# Fitting a two-helix minibinder to a bacterial DUF3592 protein

The target is a bacterial protein containing a DUF3592 domain, and the sequence here may cover only one domain of it. The site is a mostly helical surface, bordered by loop residues that include the end of the chain. The binder is a 72-residue minibinder with two helices.

Target sequence: MRLKNYIIIAVLIYGGVAGVRLGTPYIRNKIFSHEMGIQAHLMNYGTVIRARNRLLDSARGYKVPVNGDNLVVVKDEERGLIRVEAKYSMTVTVPFGLYSYTWYFHPVVLEKIPPKPQRSF

Starting binder: FFIKIIKYYEKYKKKYKELFNLIYELQSRINGDDDDDDDAAERNQRLLDEIRRLMQQIEQMREILKFMLSII

Nothing here rests on binding measurements; every structure and effect is predicted. Each mutant is built on, and compared with, the best design so far, called the template. Replacements are always in the binder, and the residues they touch are the target's.

## The first helix and its neighbours

Binder Y16 lies against the target's I38 and hydrogen-bonds to R54. Is Y16F likely to gain or lose affinity?

It is likely to lose affinity, so the template stays. Phenylalanine still reaches I38 but has no hydroxyl for R54, which may account for the loss. Binder F2 also slips off the target's T24.

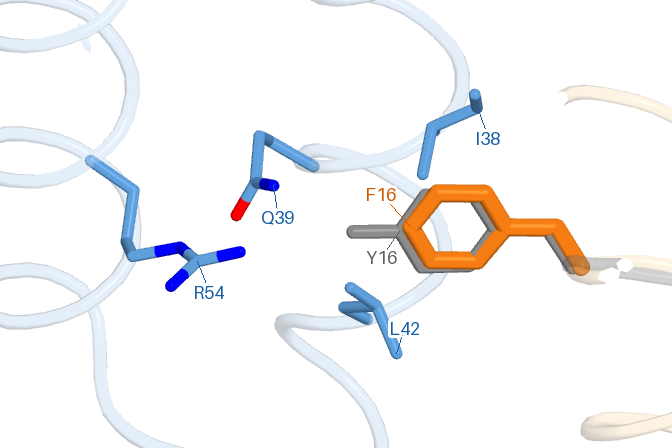
Y16F beside target I38, Q39, L42 and R54, with the old side chain gray, the new one orange and the target's residues blue. In every panel, a dashed line is a polar contact in that particular model; the description keeps to bonds found in a majority of the models.

Binder F2 covers the target's V20, G23, T24 and I27, K13 grazes H34, Y24 hydrogen-bonds to H41, and K66 pairs with D57 beside G61 and Y62. Would F2Y+K13R+Y24F+K66L make the complex more or less stable?

Much less stable, by prediction, and no reliable binding arrangement emerges. The mutant gives up a hydroxyl and a positive charge that both had partners, but no single replacement can be blamed.

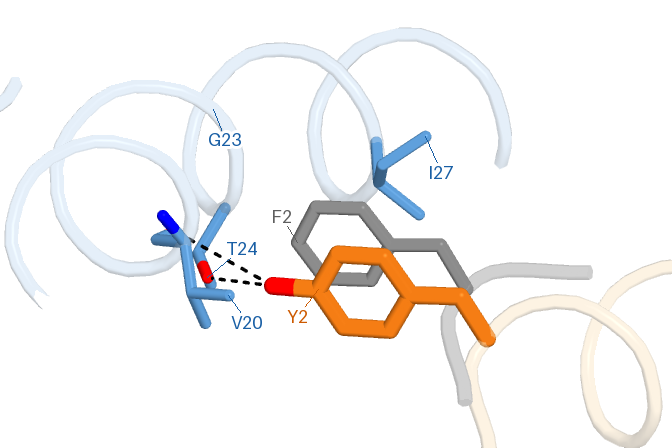
F2Y near target V20, G23, T24 and I27.

Binder Y8 and G32 have no lasting partners, Y16 bridges the target's I38 and R54, and Q27 rests on Y45 and F121. What does Y8I+Y16M+Q27H+G32S do to target engagement?

Engagement is predicted to be far weaker, with the binder's position left uncertain. Methionine cannot replace tyrosine's hydrogen bond, though the other changes may matter as much.

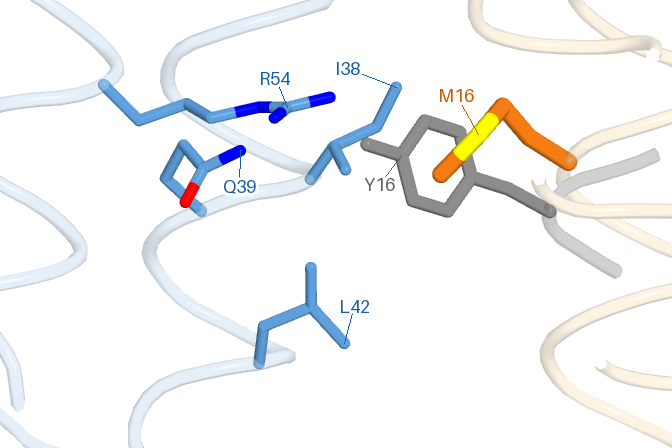
Y16M near target I38, Q39, L42 and R54.

Binder Y9 sits against the target's I31 and H34. Is Y9H likely to raise or lower affinity?

A large gain is predicted, and this mutant becomes the template. Histidine keeps both partners, while binder R62 settles against the target's S58. So small a shift in contacts hardly explains the gain. Perhaps a compact, polar ring fits better between a hydrophobic side chain and another histidine.

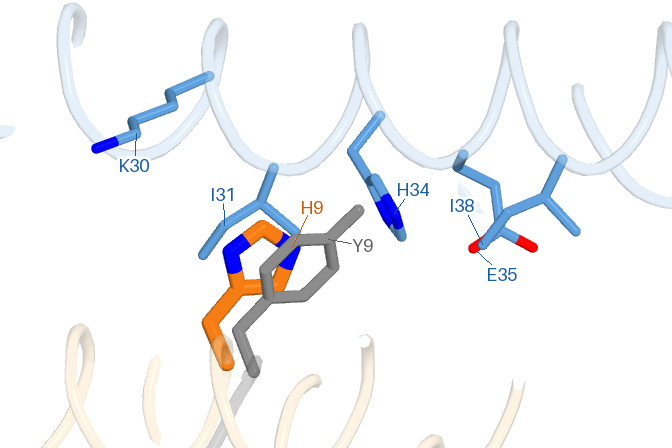
Y9H among target K30, I31, H34, E35 and I38.

Binder Y12 hydrogen-bonds to the target's E35, K13 touches H34, Y16 spans I38 and R54, and F20 lies on H41 and L42. With Y12E+K13H+Y16K+F20Y, would the complex be more or less stable?

It is expected to be far less stable, and the model finds no convincing fit. Repulsion is a plausible contributor, since the mutant puts glutamate near the target's E35 and lysine near its R54.

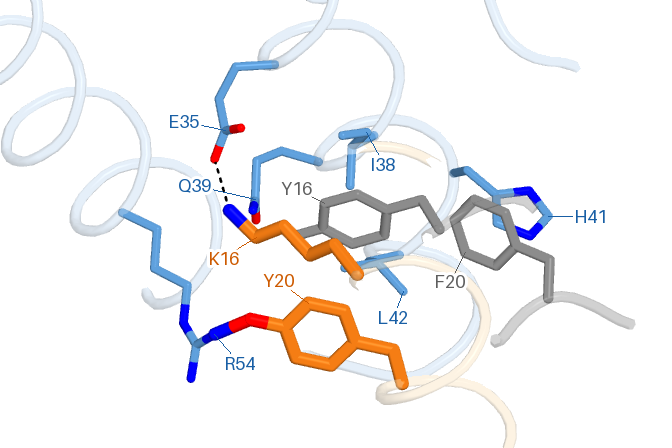
Y16K and F20Y near target E35, I38, Q39, H41, L42 and R54.

## Where both helices meet the target's I31

Binder I6 touches the target's I27, F20 touches H41 and L42, and L65 touches I31 and Y62. Binder R62 forms salt bridges with E35 and D57, and hydrogen bonds with S58 and the backbone of R54. How does I6L+F20V+R62Y+L65F affect engagement?

It probably weakens engagement greatly, leaving no trustworthy model of the complex. Tyrosine cannot reproduce arginine's charged network, and valine has less reach than phenylalanine, so either could contribute.

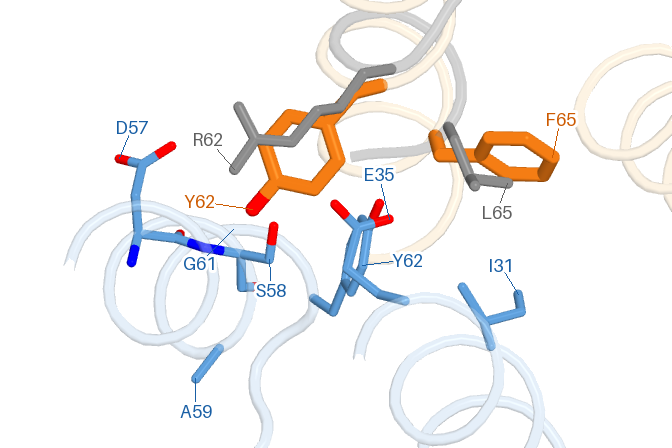
R62Y and L65F, overlaid on the earlier design's pose, near target I31, E35, D57, S58, A59, G61 and Y62.

Binder H9 contacts the target's I31 and H34. Should H9I gain or lose affinity?

It is predicted to lose a great deal. Isoleucine keeps I31 but misses H34, and binder K13 ends up near the target's like-charged K30. Farther away, binder I6, I23 and Q27 lose contact with I27, F121 and Y45, respectively. A flat ring apparently spans both partners better than a branched side chain does.

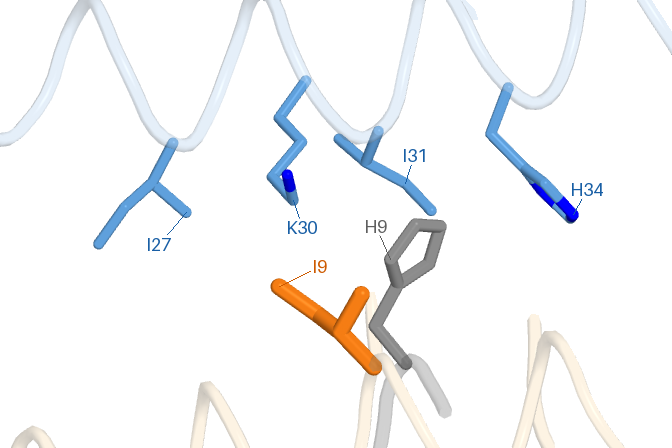
H9I beside target I27, K30, I31 and H34.

Binder F2 covers the target's patch from V20 to I27, L19 and L47 have no regular partners, and K66 pairs with D57 beside G61 and Y62. If F2D+L19Y+L47I+K66F went in, would the complex be more or less stable?

More stable, the prediction says, and all four replacements join the template. Binder F66 lies across the target's S58, G61 and Y62, D2 keeps only I27, Y19 brushes L42, and I47 stays clear of the target. Binder F20 gains I38 and L69 leans on R28, while some contacts disappear, including the salt bridge from binder R62 to E35. Glycine's lack of a side chain may leave room for the new ring, but the credit belongs to the set.

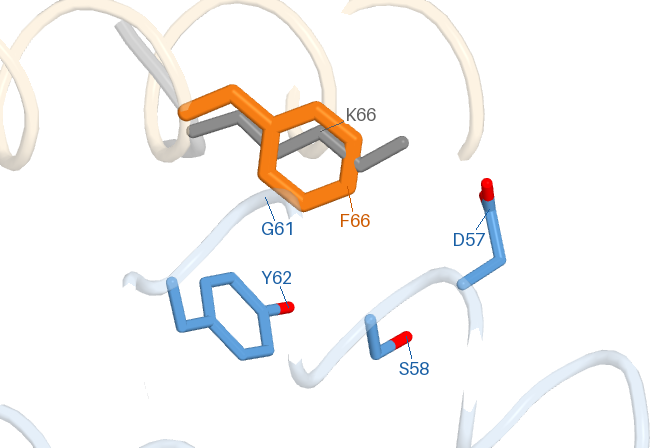
K66F beside target D57, S58, G61 and Y62.

Binder Y24 hydrogen-bonds to the target's H41, R62 engages R54, D57 and S58, L65 skims I31 and Y62, and F66 covers S58, G61 and Y62. What follows for engagement from Y24R+R62Y+L65F+F66L?

Probably a steep decline, with no dependable placement of the binder. The mutant shares R62Y+L65F with an earlier one that fared similarly, which casts suspicion on that pair without separating them.

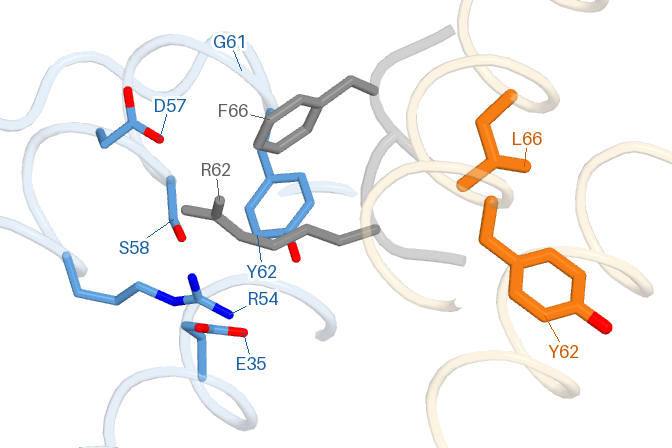
R62Y and F66L, overlaid on the earlier design's pose, near target E35, R54, D57, S58, G61 and Y62.

Binder D2 touches the target's I27, H9 touches I31 and H34, I47 has no steady partner, and F66 covers S58, G61 and Y62. Is D2F+H9Y+I47L+F66K likely to gain or lose affinity?

It is likely to lose heavily. This is the starting binder with only L19Y retained. Binder F2 regains its patch, K66 recovers its salt bridge to D57, and Y9 hydrogen-bonds to H34, while F20 loses I38 and L69 loses its packing with R28. Attractive contacts can evidently accompany a poorer prediction, and giving up H9 probably contributes.

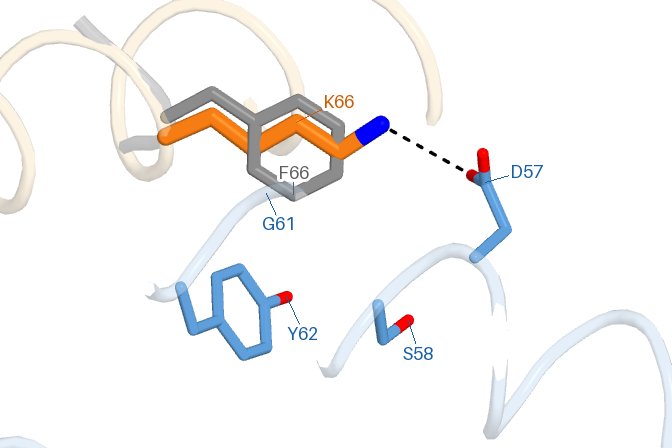
F66K beside target D57, S58, G61 and Y62.

Binder L69 nestles among the target's R28, I31 and Y62, with a backbone hydrogen bond to R28. Would L69Y leave the complex more or less stable?

Much less stable, as modelled. Tyrosine touches the same residues and adds I27, but the bond to R28 disappears, and binder S70 instead makes a backbone bond to K63. The larger ring may push the end of the helix out of its preferred position.

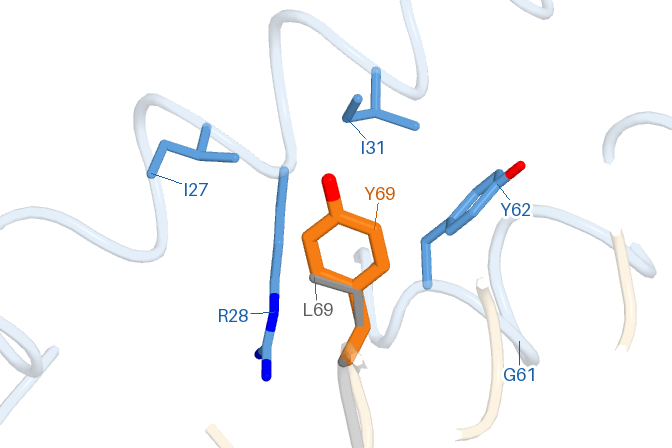
L69Y among target I27, R28, I31, G61 and Y62.

## The target's I38 and the loops around the site

In the present template, binder Y16 rests on the target's I38 without a bond to R54. What does Y16V mean for engagement?

Probably weaker engagement. Valine keeps I38, which binder Y12 now touches too, and binder R62 regains E35 while losing its packing with R54. The contacts give no clear cause. Since phenylalanine also fell short, tyrosine's combination of reach and a polar tip may suit this spot.

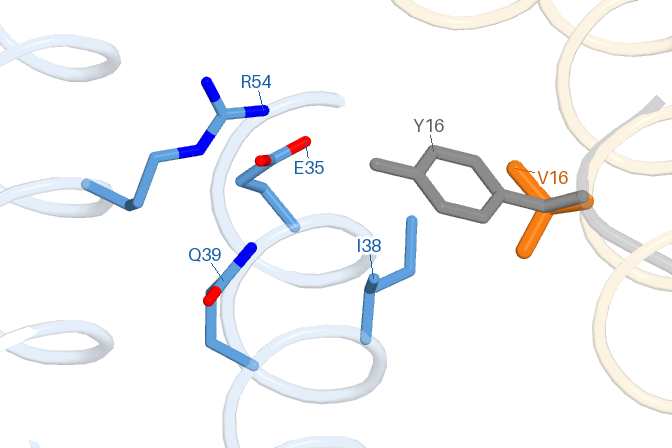
Y16V near target E35, I38, Q39 and R54.

Binder H9 contacts the target's I31 and H34, Y12 bonds to E35, R62 engages R54, D57 and S58, and I72 touches T24. Will H9F+Y12N+R62Y+I72E gain or lose affinity?

A severe loss is predicted, and the binder finds no well-defined position. The arginine is again missing, although every replacement here disturbs an interface residue.

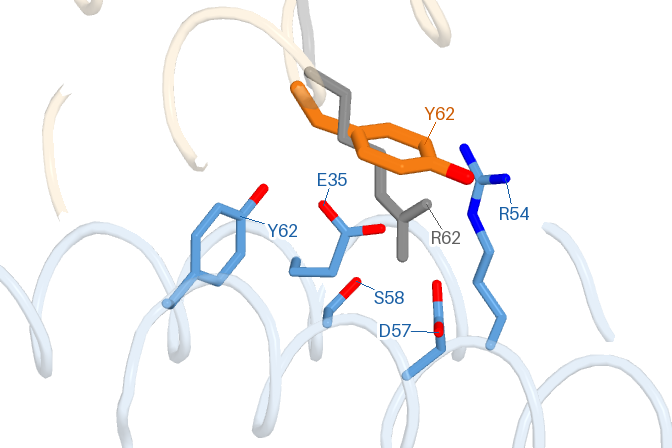
R62Y, overlaid on the earlier design's pose, near target E35, R54, D57, S58 and Y62.

Binder Y16 touches the target's I38, Q27 bonds to Q118 and leans on F121, F66 covers S58, G61 and Y62, and S70 grazes K63. Would Y16I+Q27W+F66L+S70W give a more or less stable complex?

The complex is predicted to be far less stable, and its geometry is unresolved. The tryptophans may crowd the target's loops, or the loss of the rings at binder positions 16 and 66 may be responsible.

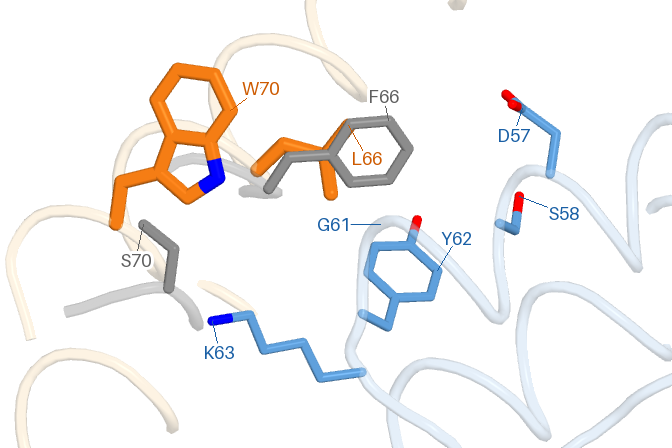
F66L and S70W, overlaid on the earlier design's pose, near target D57, S58, G61, Y62 and K63.

Binder D2 touches the target's I27, K13 touches H34, L26 touches F121, and S70 lightly meets K63. How does engagement respond to D2E+K13E+L26M+S70A?

It probably falls sharply. Binder E2 adds V20, E13 hydrogen-bonds to H34, and A70 still skims K63. However, binder M26 and L48 both lose F121, and F20 loses I38. The lost hydrophobic packing may outweigh the additions.

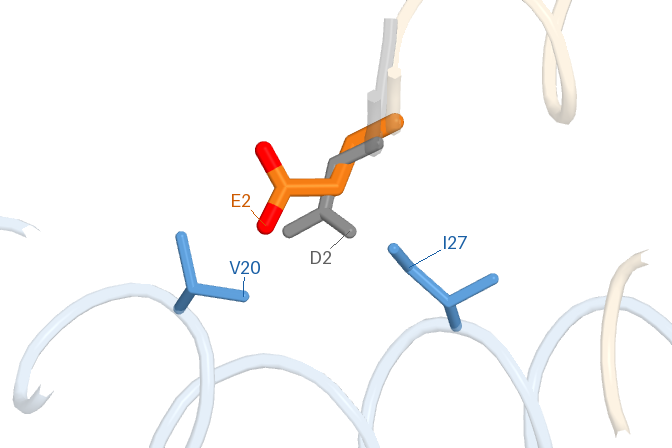
D2E beside target V20 and I27.

Binder Y16 touches the target's I38, F20 spans I38, H41 and L42, Q27 meets Q118 and F121, and E59 pairs with R54. Is Y16M+F20L+Q27H+E59D likely to bind more or less tightly?

Much less tightly, according to the prediction. Binder M16 keeps I38, D59 keeps its salt bridge, and Y19 settles on L42, but L20 misses I38 and H27 trades its partners for Y45. Binder I23 and L26 leave F121, and Y24 loses its bond to H41. Together, the changes seem to loosen this end of the first helix.

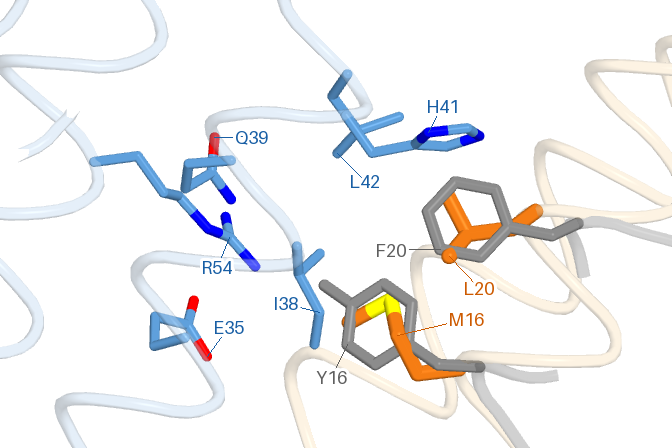
F20L and Y16M near target E35, I38, Q39, H41, L42 and R54.

Binder Y16 touches the target's I38, Y19 brushes L42, Q27 meets Q118 and F121, and A41 has no regular partner. If Y16N+Y19F+Q27H+A41R went in, would stability rise or fall?

The modelled complex is less stable. Binder N16 keeps I38 and F19 sits more firmly on L42, but H27 and R41 hold no steady contacts. Binder R62 regains E35 and I72 bonds to R28, while I23 and L26 lose F121 and I30 loses R119. Detachment from the target's tail is again a plausible cost.

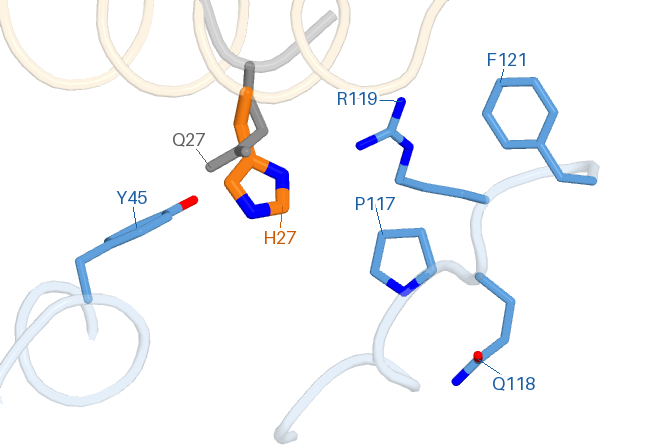
Q27H near target Y45, P117, Q118, R119 and F121.

Binder Y12 bonds to the target's E35, L26 touches F121, R62 engages R54, D57 and S58, and L69 sits among R28, I31 and Y62. What is the consequence of Y12M+L26M+R62M+L69Y for engagement?

It is expected to be far weaker, with no credible binding mode. L69Y was already costly alone, and methionine cannot supply the polar bonds of binder Y12 or R62.

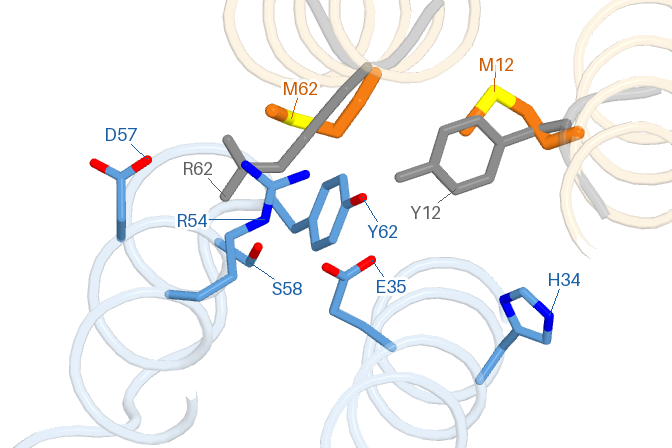
R62M and Y12M, overlaid on the earlier design's pose, near target H34, E35, R54, D57, S58 and Y62.

## What the target asks of a binder

The best design is the starting binder with F2D+Y9H+L19Y+L47I+K66F. It is predicted to bind far better than the start, with a confidently modelled interface.

Final binder: FDIKIIKYHEKYKKKYKEYFNLIYELQSRINGDDDDDDDAAERNQRILDEIRRLMQQIEQMREILFFMLSII

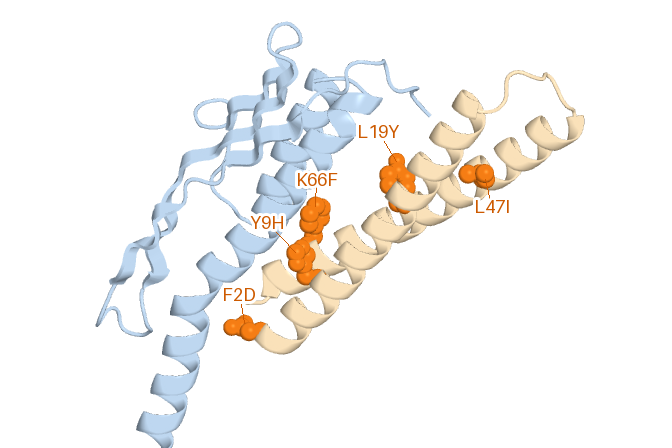
The whole final complex, with the target pale blue, the binder pale orange and side chains that differ from the start as orange spheres.

The clearest preferences in the predictions come from single replacements. They favor histidine at binder position 9, against the target's I31 and H34, over tyrosine or isoleucine. They favor tyrosine at 16, on I38, over phenylalanine or valine, and leucine at 69, among R28, I31 and Y62, over the bulkier tyrosine.

Combined replacements support more tentative advice. The predictions favor arginine at binder position 62, bonding to the target's D57, S58 and R54 backbone, and phenylalanine at 20 and 66, covering I38, H41 and L42 and the surface around G61, respectively. They also favor keeping binder I23, L26, Q27 and I30 around the target's F121, and the hydroxyls of binder Y12 and Y24 toward E35 and H41. Binder position 2 can apparently do without a large hydrophobic side chain.

They argue against placing like charges near the target's E35 and R54, uncovering its F121, or choosing a replacement simply because it adds contacts.